# Designing a minibinder for an Acidobacteriota thioesterase

The target is a thioesterase from an Acidobacteriota bacterium.

Target sequence: MEDLLKGFPVVVEQPLNWGDMDMHGHINNVWLFRYIENARIAYYEAIGKHQHEQASGTSFVLAATSCTFKSALVYPDVAVVGARIEEILTDRAVMGYRVVSREHHRVAAEARATLVSYDYAKGEKVVFPEVLTQRIHALEGKSYRGKEQQR

Starting binder: MRFRFRFYDEEAGLELKIEMVWDENGELDEFYAMRFYAGDPDLFEVLLEIAAAVQDLMEQGYSNEEMQAEAERILEEYLQ

Co-folded model of the target and the binder:
Amino acid sequence: MEDLLKGFPVVVEQPLNWGDMDMHGHINNVWLFRYIENARIAYYEAIGKHQHEQASGTSFVLAATSCTFKSALVYPDVAVVGARIEEILTDRAVMGYRVVSREHHRVAAEARATLVSYDYAKGEKVVFPEVLTQRIHALEGKSYRGKEQQR
Amino acid sequence: MRFRFRFYDEEAGLELKIEMVWDENGELDEFYAMRFYAGDPDLFEVLLEIAAAVQDLMEQGYSNEEMQAEAERILEEYLQ
Repeated sequence: MEDLLKGFPVVVEQPLNWGDMDMHGHINNVWLFRYIENARIAYYEAIGKHQHEQASGTSFVLAATSCTFKSALVYPDVAVVGARIEEILTDRAVMGYRVVSREHHRVAAEARATLVSYDYAKGEKVVFPEVLTQRIHALEGKSYRGKEQQR
Repeated sequence: MRFRFRFYDEEAGLELKIEMVWDENGELDEFYAMRFYAGDPDLFEVLLEIAAAVQDLMEQGYSNEEMQAEAERILEEYLQ
């Protein structure tokens, strides 16, 4: 279990709900995005994102997500979701996720989300906040500076 | 099998993409979703709703054209 989530500083657990299974006898893979969302929120809490937003008036926009599904989740089980920041660019960050079955000790999915720093009042992207970068660095124990944004 | 959905509205500045890839057993293998408009944060939830509906149709053996039509119906209802 620990080796499957090595390198993920934030980990949340989501007991599967029987009602989330589809007629084929496993969790509908679209529900994994809800489990991933829980891990994303937990990461935000760990870096004090809400406090920063109250002070600055900025937030993140979920601009893209991707997921590779590797194995099915079947009730009863617990989805254990790791979240980490993989990259910080000028106006965005890439968060990575790994979803693991606790009962079967295997990877169910790997995912990513692109989180754009955004000022909702002005309707525009803004520079990724340095204070959040520093907190992310502290949480993960590594630096993300050294890459230019590429488009 | 592969399903690709794209919606583009230049006047609204809105572009949406979904890609879903299934393996030989009909299980979802890859998923990608993107939007190019920073407006309504709930729009991504609609893309997930579309993905769930398309998955159901695929499992029932509906055609790509029918999956496209359903995706369009869901998105159009939301945009109203």

All structures and binding effects here are computed predictions, not measurements.

## The binder's third strand and neighboring helix

Problem: Binder Phe31 lies against target Phe33, Thr65 and Phe69, and binder Arg35 against target Ala63; both hydrogen-bond to the target's backbone. Is Phe31His with Arg35His a predicted improvement over the baseline, the best design so far?

Solution: No, it is a large step backward. The candidate cannot be placed reliably on the target. Histidine may suit these largely nonpolar surroundings poorly, but either swap could be responsible.

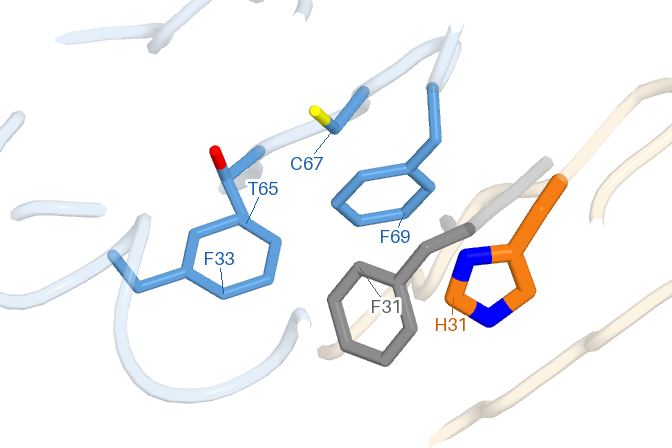
Phe31His overlaid on the baseline's pose near target Phe33, Thr65, Cys67 and Phe69, with the old side chain gray, the new orange and target residues blue. Only one of the repeated predictions is pictured each time, with dashes for its possible hydrogen bonds; some don't hold up in repeat predictions, and the text doesn't count them.

Problem: Binder Glu27 hydrogen-bonds to target His26, and binder Glu45 forms a salt bridge with target Arg34. After Glu27Gln and Glu45Asp, how well is the candidate expected to bind?

Solution: Probably about as well as before. Gln27 only grazes His26, and the shorter Asp45 loses the bridge, suggesting that neither polar link is essential.

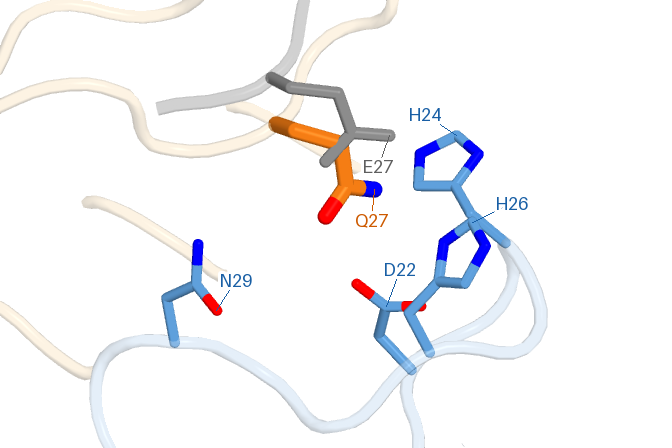
Glu27Gln near target Asp22, His24 and His26.

Problem: In the helix, binder Ala51 touches target Val30. Does Ala51Leu improve predicted binding?

Solution: Yes, binding goes up, and this becomes the baseline. Leu51 reaches target Phe33 as well as Val30, so the longer side chain probably covers more of this hydrophobic patch.

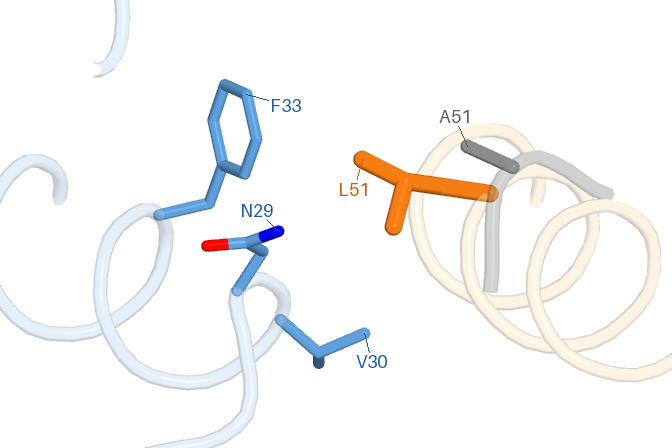
Ala51Leu beside target Val30 and Phe33.

Problem: Binder Asp29 and Phe31 pair through their backbones with target Phe69 and Cys67, and the Phe31 ring touches target Phe33 and Phe69. Would Asp29Val with Phe31Ala be worth keeping?

Solution: Yes, predicted binding improves, and both join the baseline. The pairing persists, Ala31 still touches Phe33, and binder Tyr32 and Ala52 now meet target Ser66 and Trp31. Valine favors strands and alanine may let the binder settle closer, but their contributions cannot be separated.

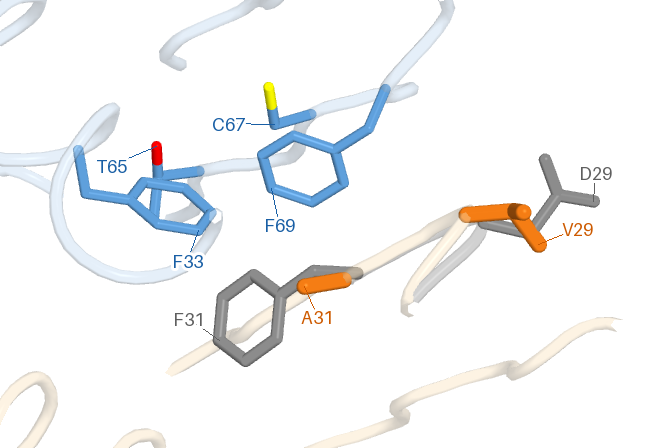
Phe31Ala and Asp29Val near target Phe33, Thr65, Cys67 and Phe69.

Problem: Binder Glu30 now only brushes target Cys67 through Phe69, while binder Ala33 pairs with the backbone of target Thr65. Would Glu30Val with Ala33Gln tighten or loosen the modelled grip?

Solution: Loosen it greatly. Val30 remains marginal, and Gln33 adds a hydrogen bond to Thr65. The contacts do not explain the loss, though glutamine may crowd the paired strands.

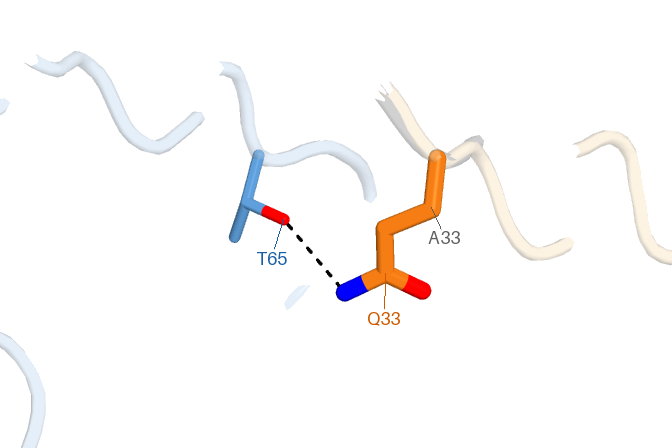
Ala33Gln beside target Thr65.

## The surface around target Phe33

Problem: Binder Ala31 and Leu48 both touch target Phe33, and Leu48 also meets target Arg34. Is Ala31Glu with Leu48Val a predicted improvement over the baseline?

Solution: No, it is a major setback. Glu31 puts a charge against Phe33, while Val48 no longer reaches that ring. Burying a carboxylate or thinning the hydrophobic cover could each be costly.

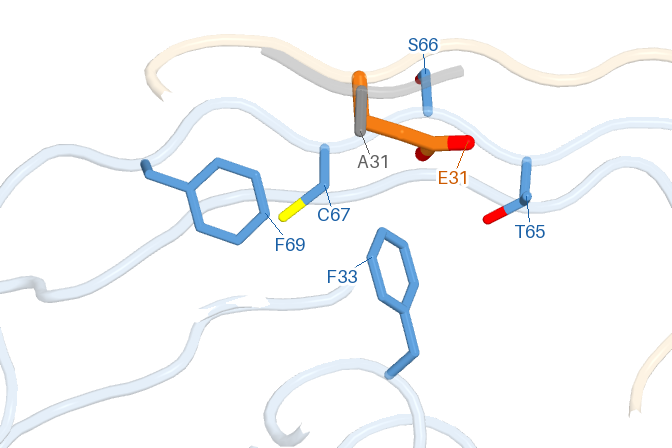
Ala31Glu near target Phe33, Cys67 and Phe69.

Problem: Binder Glu27 rests on target His26, and binder Leu48 on target Phe33 and Arg34. After Glu27Asn and Leu48Met, how well is the candidate expected to bind?

Solution: Probably about as well as the baseline. Asn27 keeps a hydrogen bond to His26. Met48 adds target Val30 and Trp31, while binder Ala52 loses Trp31, so the hydrophobic contact may simply be redistributed.

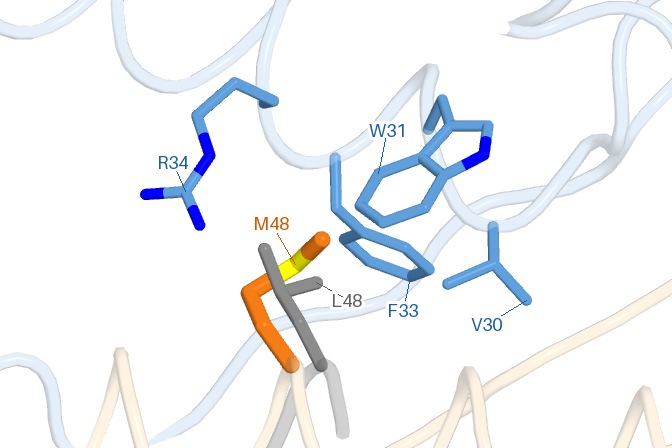
Leu48Met beside target Val30, Trp31, Phe33 and Arg34.

Problem: Binder Ala31 pairs with target Cys67, and binder Leu51 covers target Val30 and Phe33. Does Ala31Pro with Leu51Ala improve predicted binding?

Solution: No, it falls sharply, and no dependable bound arrangement emerges. Proline lacks the backbone NH used in strand pairing, and Leu51Ala undoes an earlier gain; both probably hurt.

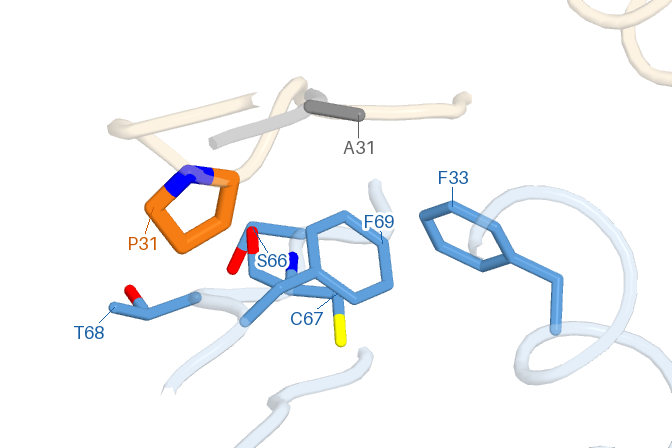
Ala31Pro overlaid on the baseline's pose near target Phe33, Cys67 and Phe69.

Problem: Binder Ala31 and Ala33 pair with target Cys67 and Thr65, respectively. Would Ala31Trp with Ala33Thr be worth keeping?

Solution: No, predicted binding declines. Trp31 spreads across target Val30, Leu32, Phe33 and Phe69, and both new residues add hydrogen bonds to Thr65. However, binder Tyr32 loses target Ser66 and binder Phe44 loses target Leu62, hinting that the added bulk displaces neighbors.

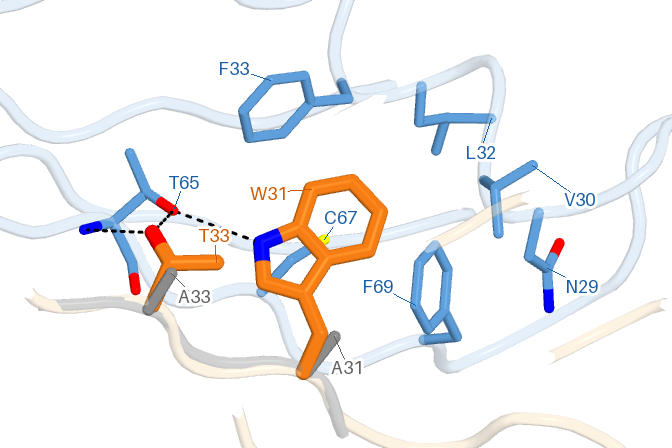
Ala31Trp and Ala33Thr near target Val30, Phe33, Thr65 and Phe69.

Problem: Binder Tyr32 sits on target Ser66, and binder Leu47 skims target Thr65. Would Tyr32His with Leu47Asn tighten or loosen the modelled grip?

Solution: Loosen it. His32 keeps Ser66, but Asn47 makes no lasting contact, and binder Leu48 shifts from target Phe33 toward Val30 and Trp31. Asparagine, polar and a poor helix former, may unsettle the helix.

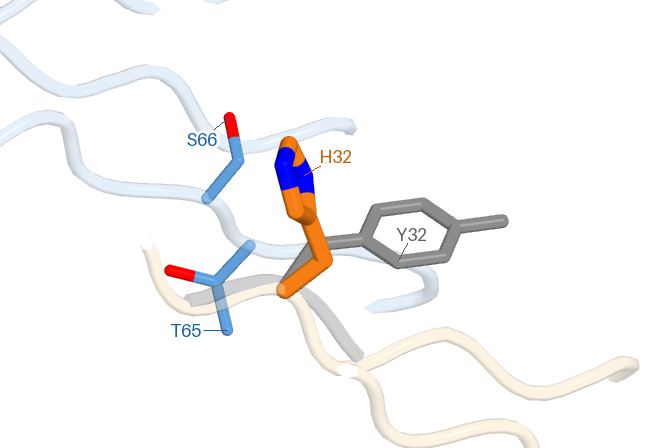
Tyr32His beside target Thr65 and Ser66.

Problem: Binder Ala31 touches target Phe33 and pairs with target Cys67. Is Ala31Leu alone a predicted improvement over the baseline?

Solution: No, it is a step backward. Leu31 keeps the same partners and binder Glu30 regains target Thr68, but binder Tyr32 again loses target Ser66. Since leucine is also nonpolar, size is the likely trouble.

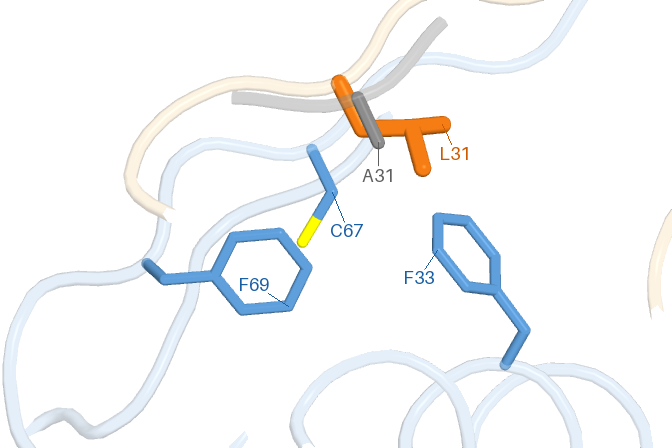
Ala31Leu near target Phe33, Cys67 and Phe69.

## The strand's ends and the helix face

Problem: In a loop, binder Gly39 lightly touches target Val61 and Tyr120. After Gly39Pro, how well is the candidate expected to bind?

Solution: Probably no better or worse. Pro39 settles against both and against target Tyr118, but contact at this edge seems to add little.

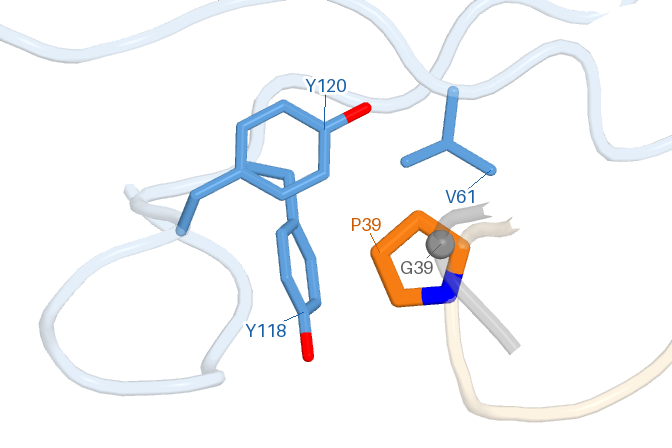
Gly39Pro beside target Val61, Tyr118 and Tyr120.

Problem: Binder Arg35 touches and pairs with target Ala63, and binder Ala52 touches target Trp31. Does Arg35Met with Ala52Phe improve predicted binding?

Solution: Yes, it goes up, and both swaps enter the baseline. Met35 keeps the pairing and spans target Leu62, Ala63 and Ala64. Phe52 meets target Asn28, Val30 and Trp31, and binder Gln55 gains Val30. Both swaps plausibly bury more nonpolar surface, so neither takes sole credit.

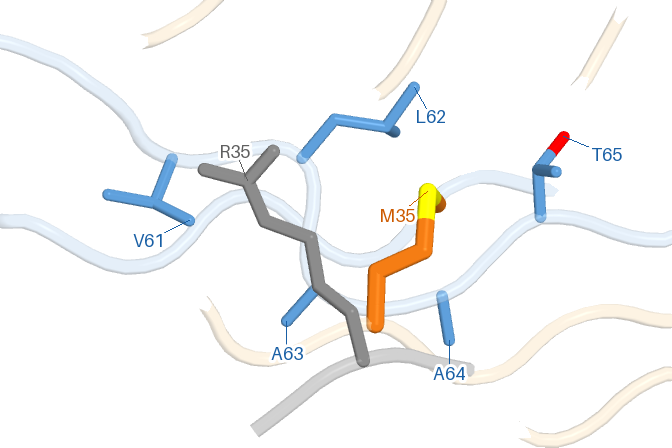
Arg35Met along target Val61 through Thr65.

Problem: Binder Ala33 pairs with target Thr65, while binder Ser63 has no lasting target contact. Would Ala33Gly with Ser63Thr be worth keeping?

Solution: Not especially; predicted binding barely changes. Gly33 preserves the pairing and Thr63 stays clear of the target, so position 33 seems to work mainly through its backbone.

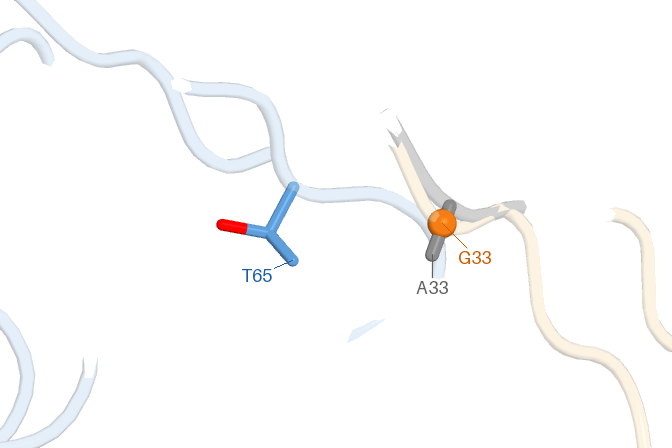
Ala33Gly beside target Thr65.

## The rim of the interface

Problem: Binder Tyr8 makes no stable target contact, and binder Asp40 grazes target Tyr120. Would Tyr8Glu with Asp40Pro tighten or loosen the modelled grip?

Solution: Neither, likely. Binder Ala38 picks up target Tyr118, but neither new residue engages the target, which probably explains the tolerance.

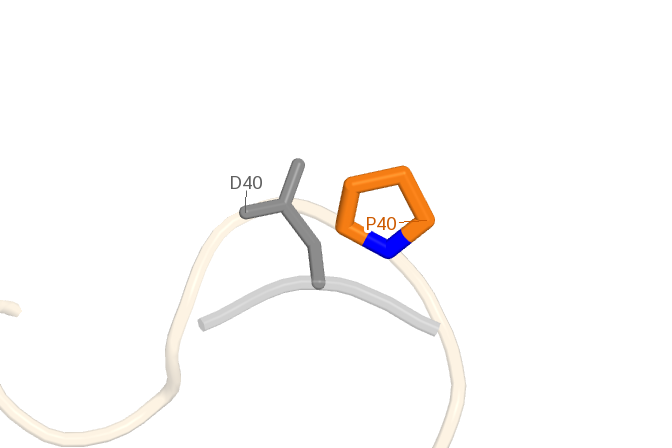
Asp40Pro, with no target residue close enough to draw.

Problem: Binder Glu30 brushes target Cys67 through Phe69, and binder Glu59 touches target His24 near the like-charged target Asp22. Is Glu30Ala with Glu59Pro a predicted improvement over the baseline?

Solution: No, it is on par. Ala30 stays marginal. Pro59 gives up both the His24 contact and the repulsion, effects that may cancel or simply be small.

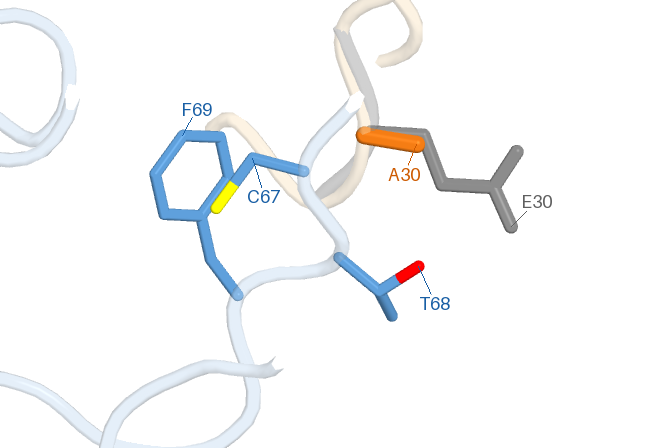
Glu30Ala near target Cys67, Thr68 and Phe69.

Problem: Binder Leu28 touches target Asn29 and Phe69, and binder Phe36 skims target Tyr118. After Leu28Met and Phe36Tyr, how well is the candidate expected to bind?

Solution: Probably much as before. Met28 reproduces leucine's contacts, including a backbone hydrogen bond to Asn29, and Tyr36 has no steady partner. Such conservative swaps apparently change little.

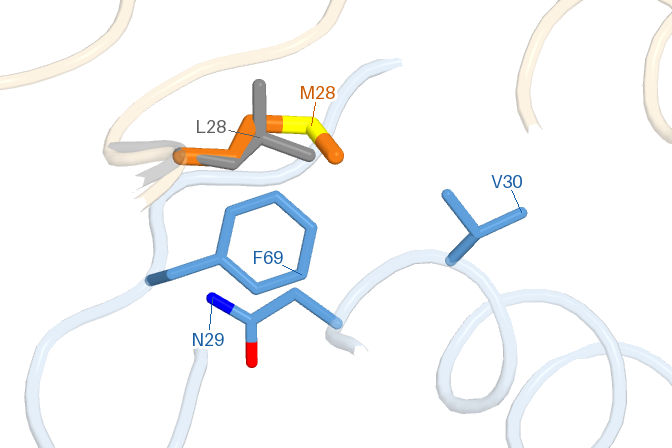
Leu28Met near target Asn29, Val30 and Phe69.

## What this target wants from a binder

The best design carries Asp29Val, Phe31Ala, Arg35Met, Ala51Leu and Ala52Phe. It is predicted to bind far better than the starting binder, with a confidently modelled interface.

Final binder: MRFRFRFYDEEAGLELKIEMVWDENGELVEAYAMMFYAGDPDLFEVLLEILFAVQDLMEQGYSNEEMQAEAERILEEYLQ

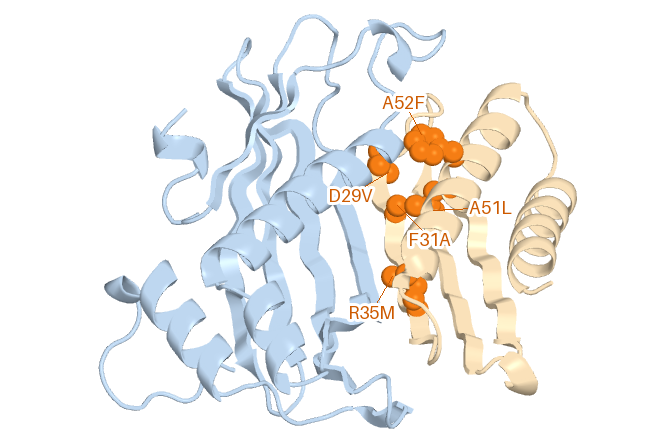
The final complex, with the target pale blue, the binder pale orange and side chains that differ from the start as orange spheres.

The predictions favor a strand whose positions 29, 31, 33 and 35 pair with the backbone of target Phe69, Cys67, Thr65 and Ala63. Small residues suit its middle: alanine at 31, and alanine or glycine at 33. The best design flanks these with nonpolar Val29 and Met35, though each arrived alongside another swap.

On the binder's helix, the predictions favor sizable hydrophobic side chains over target Val30, Trp31 and Phe33: leucine or methionine at 48, leucine at 51 and phenylalanine at 52. Polar contacts from binder positions 27, 45 and 59 appear negotiable.

They disfavor bulk at binder position 31, where even leucine lowers predicted binding. Charge or proline there, larger residues at 33, asparagine at 47 and valine at 48 are also suspect, although each was tried only in a pair. Extra contacts or hydrogen bonds do not by themselves bring a predicted gain.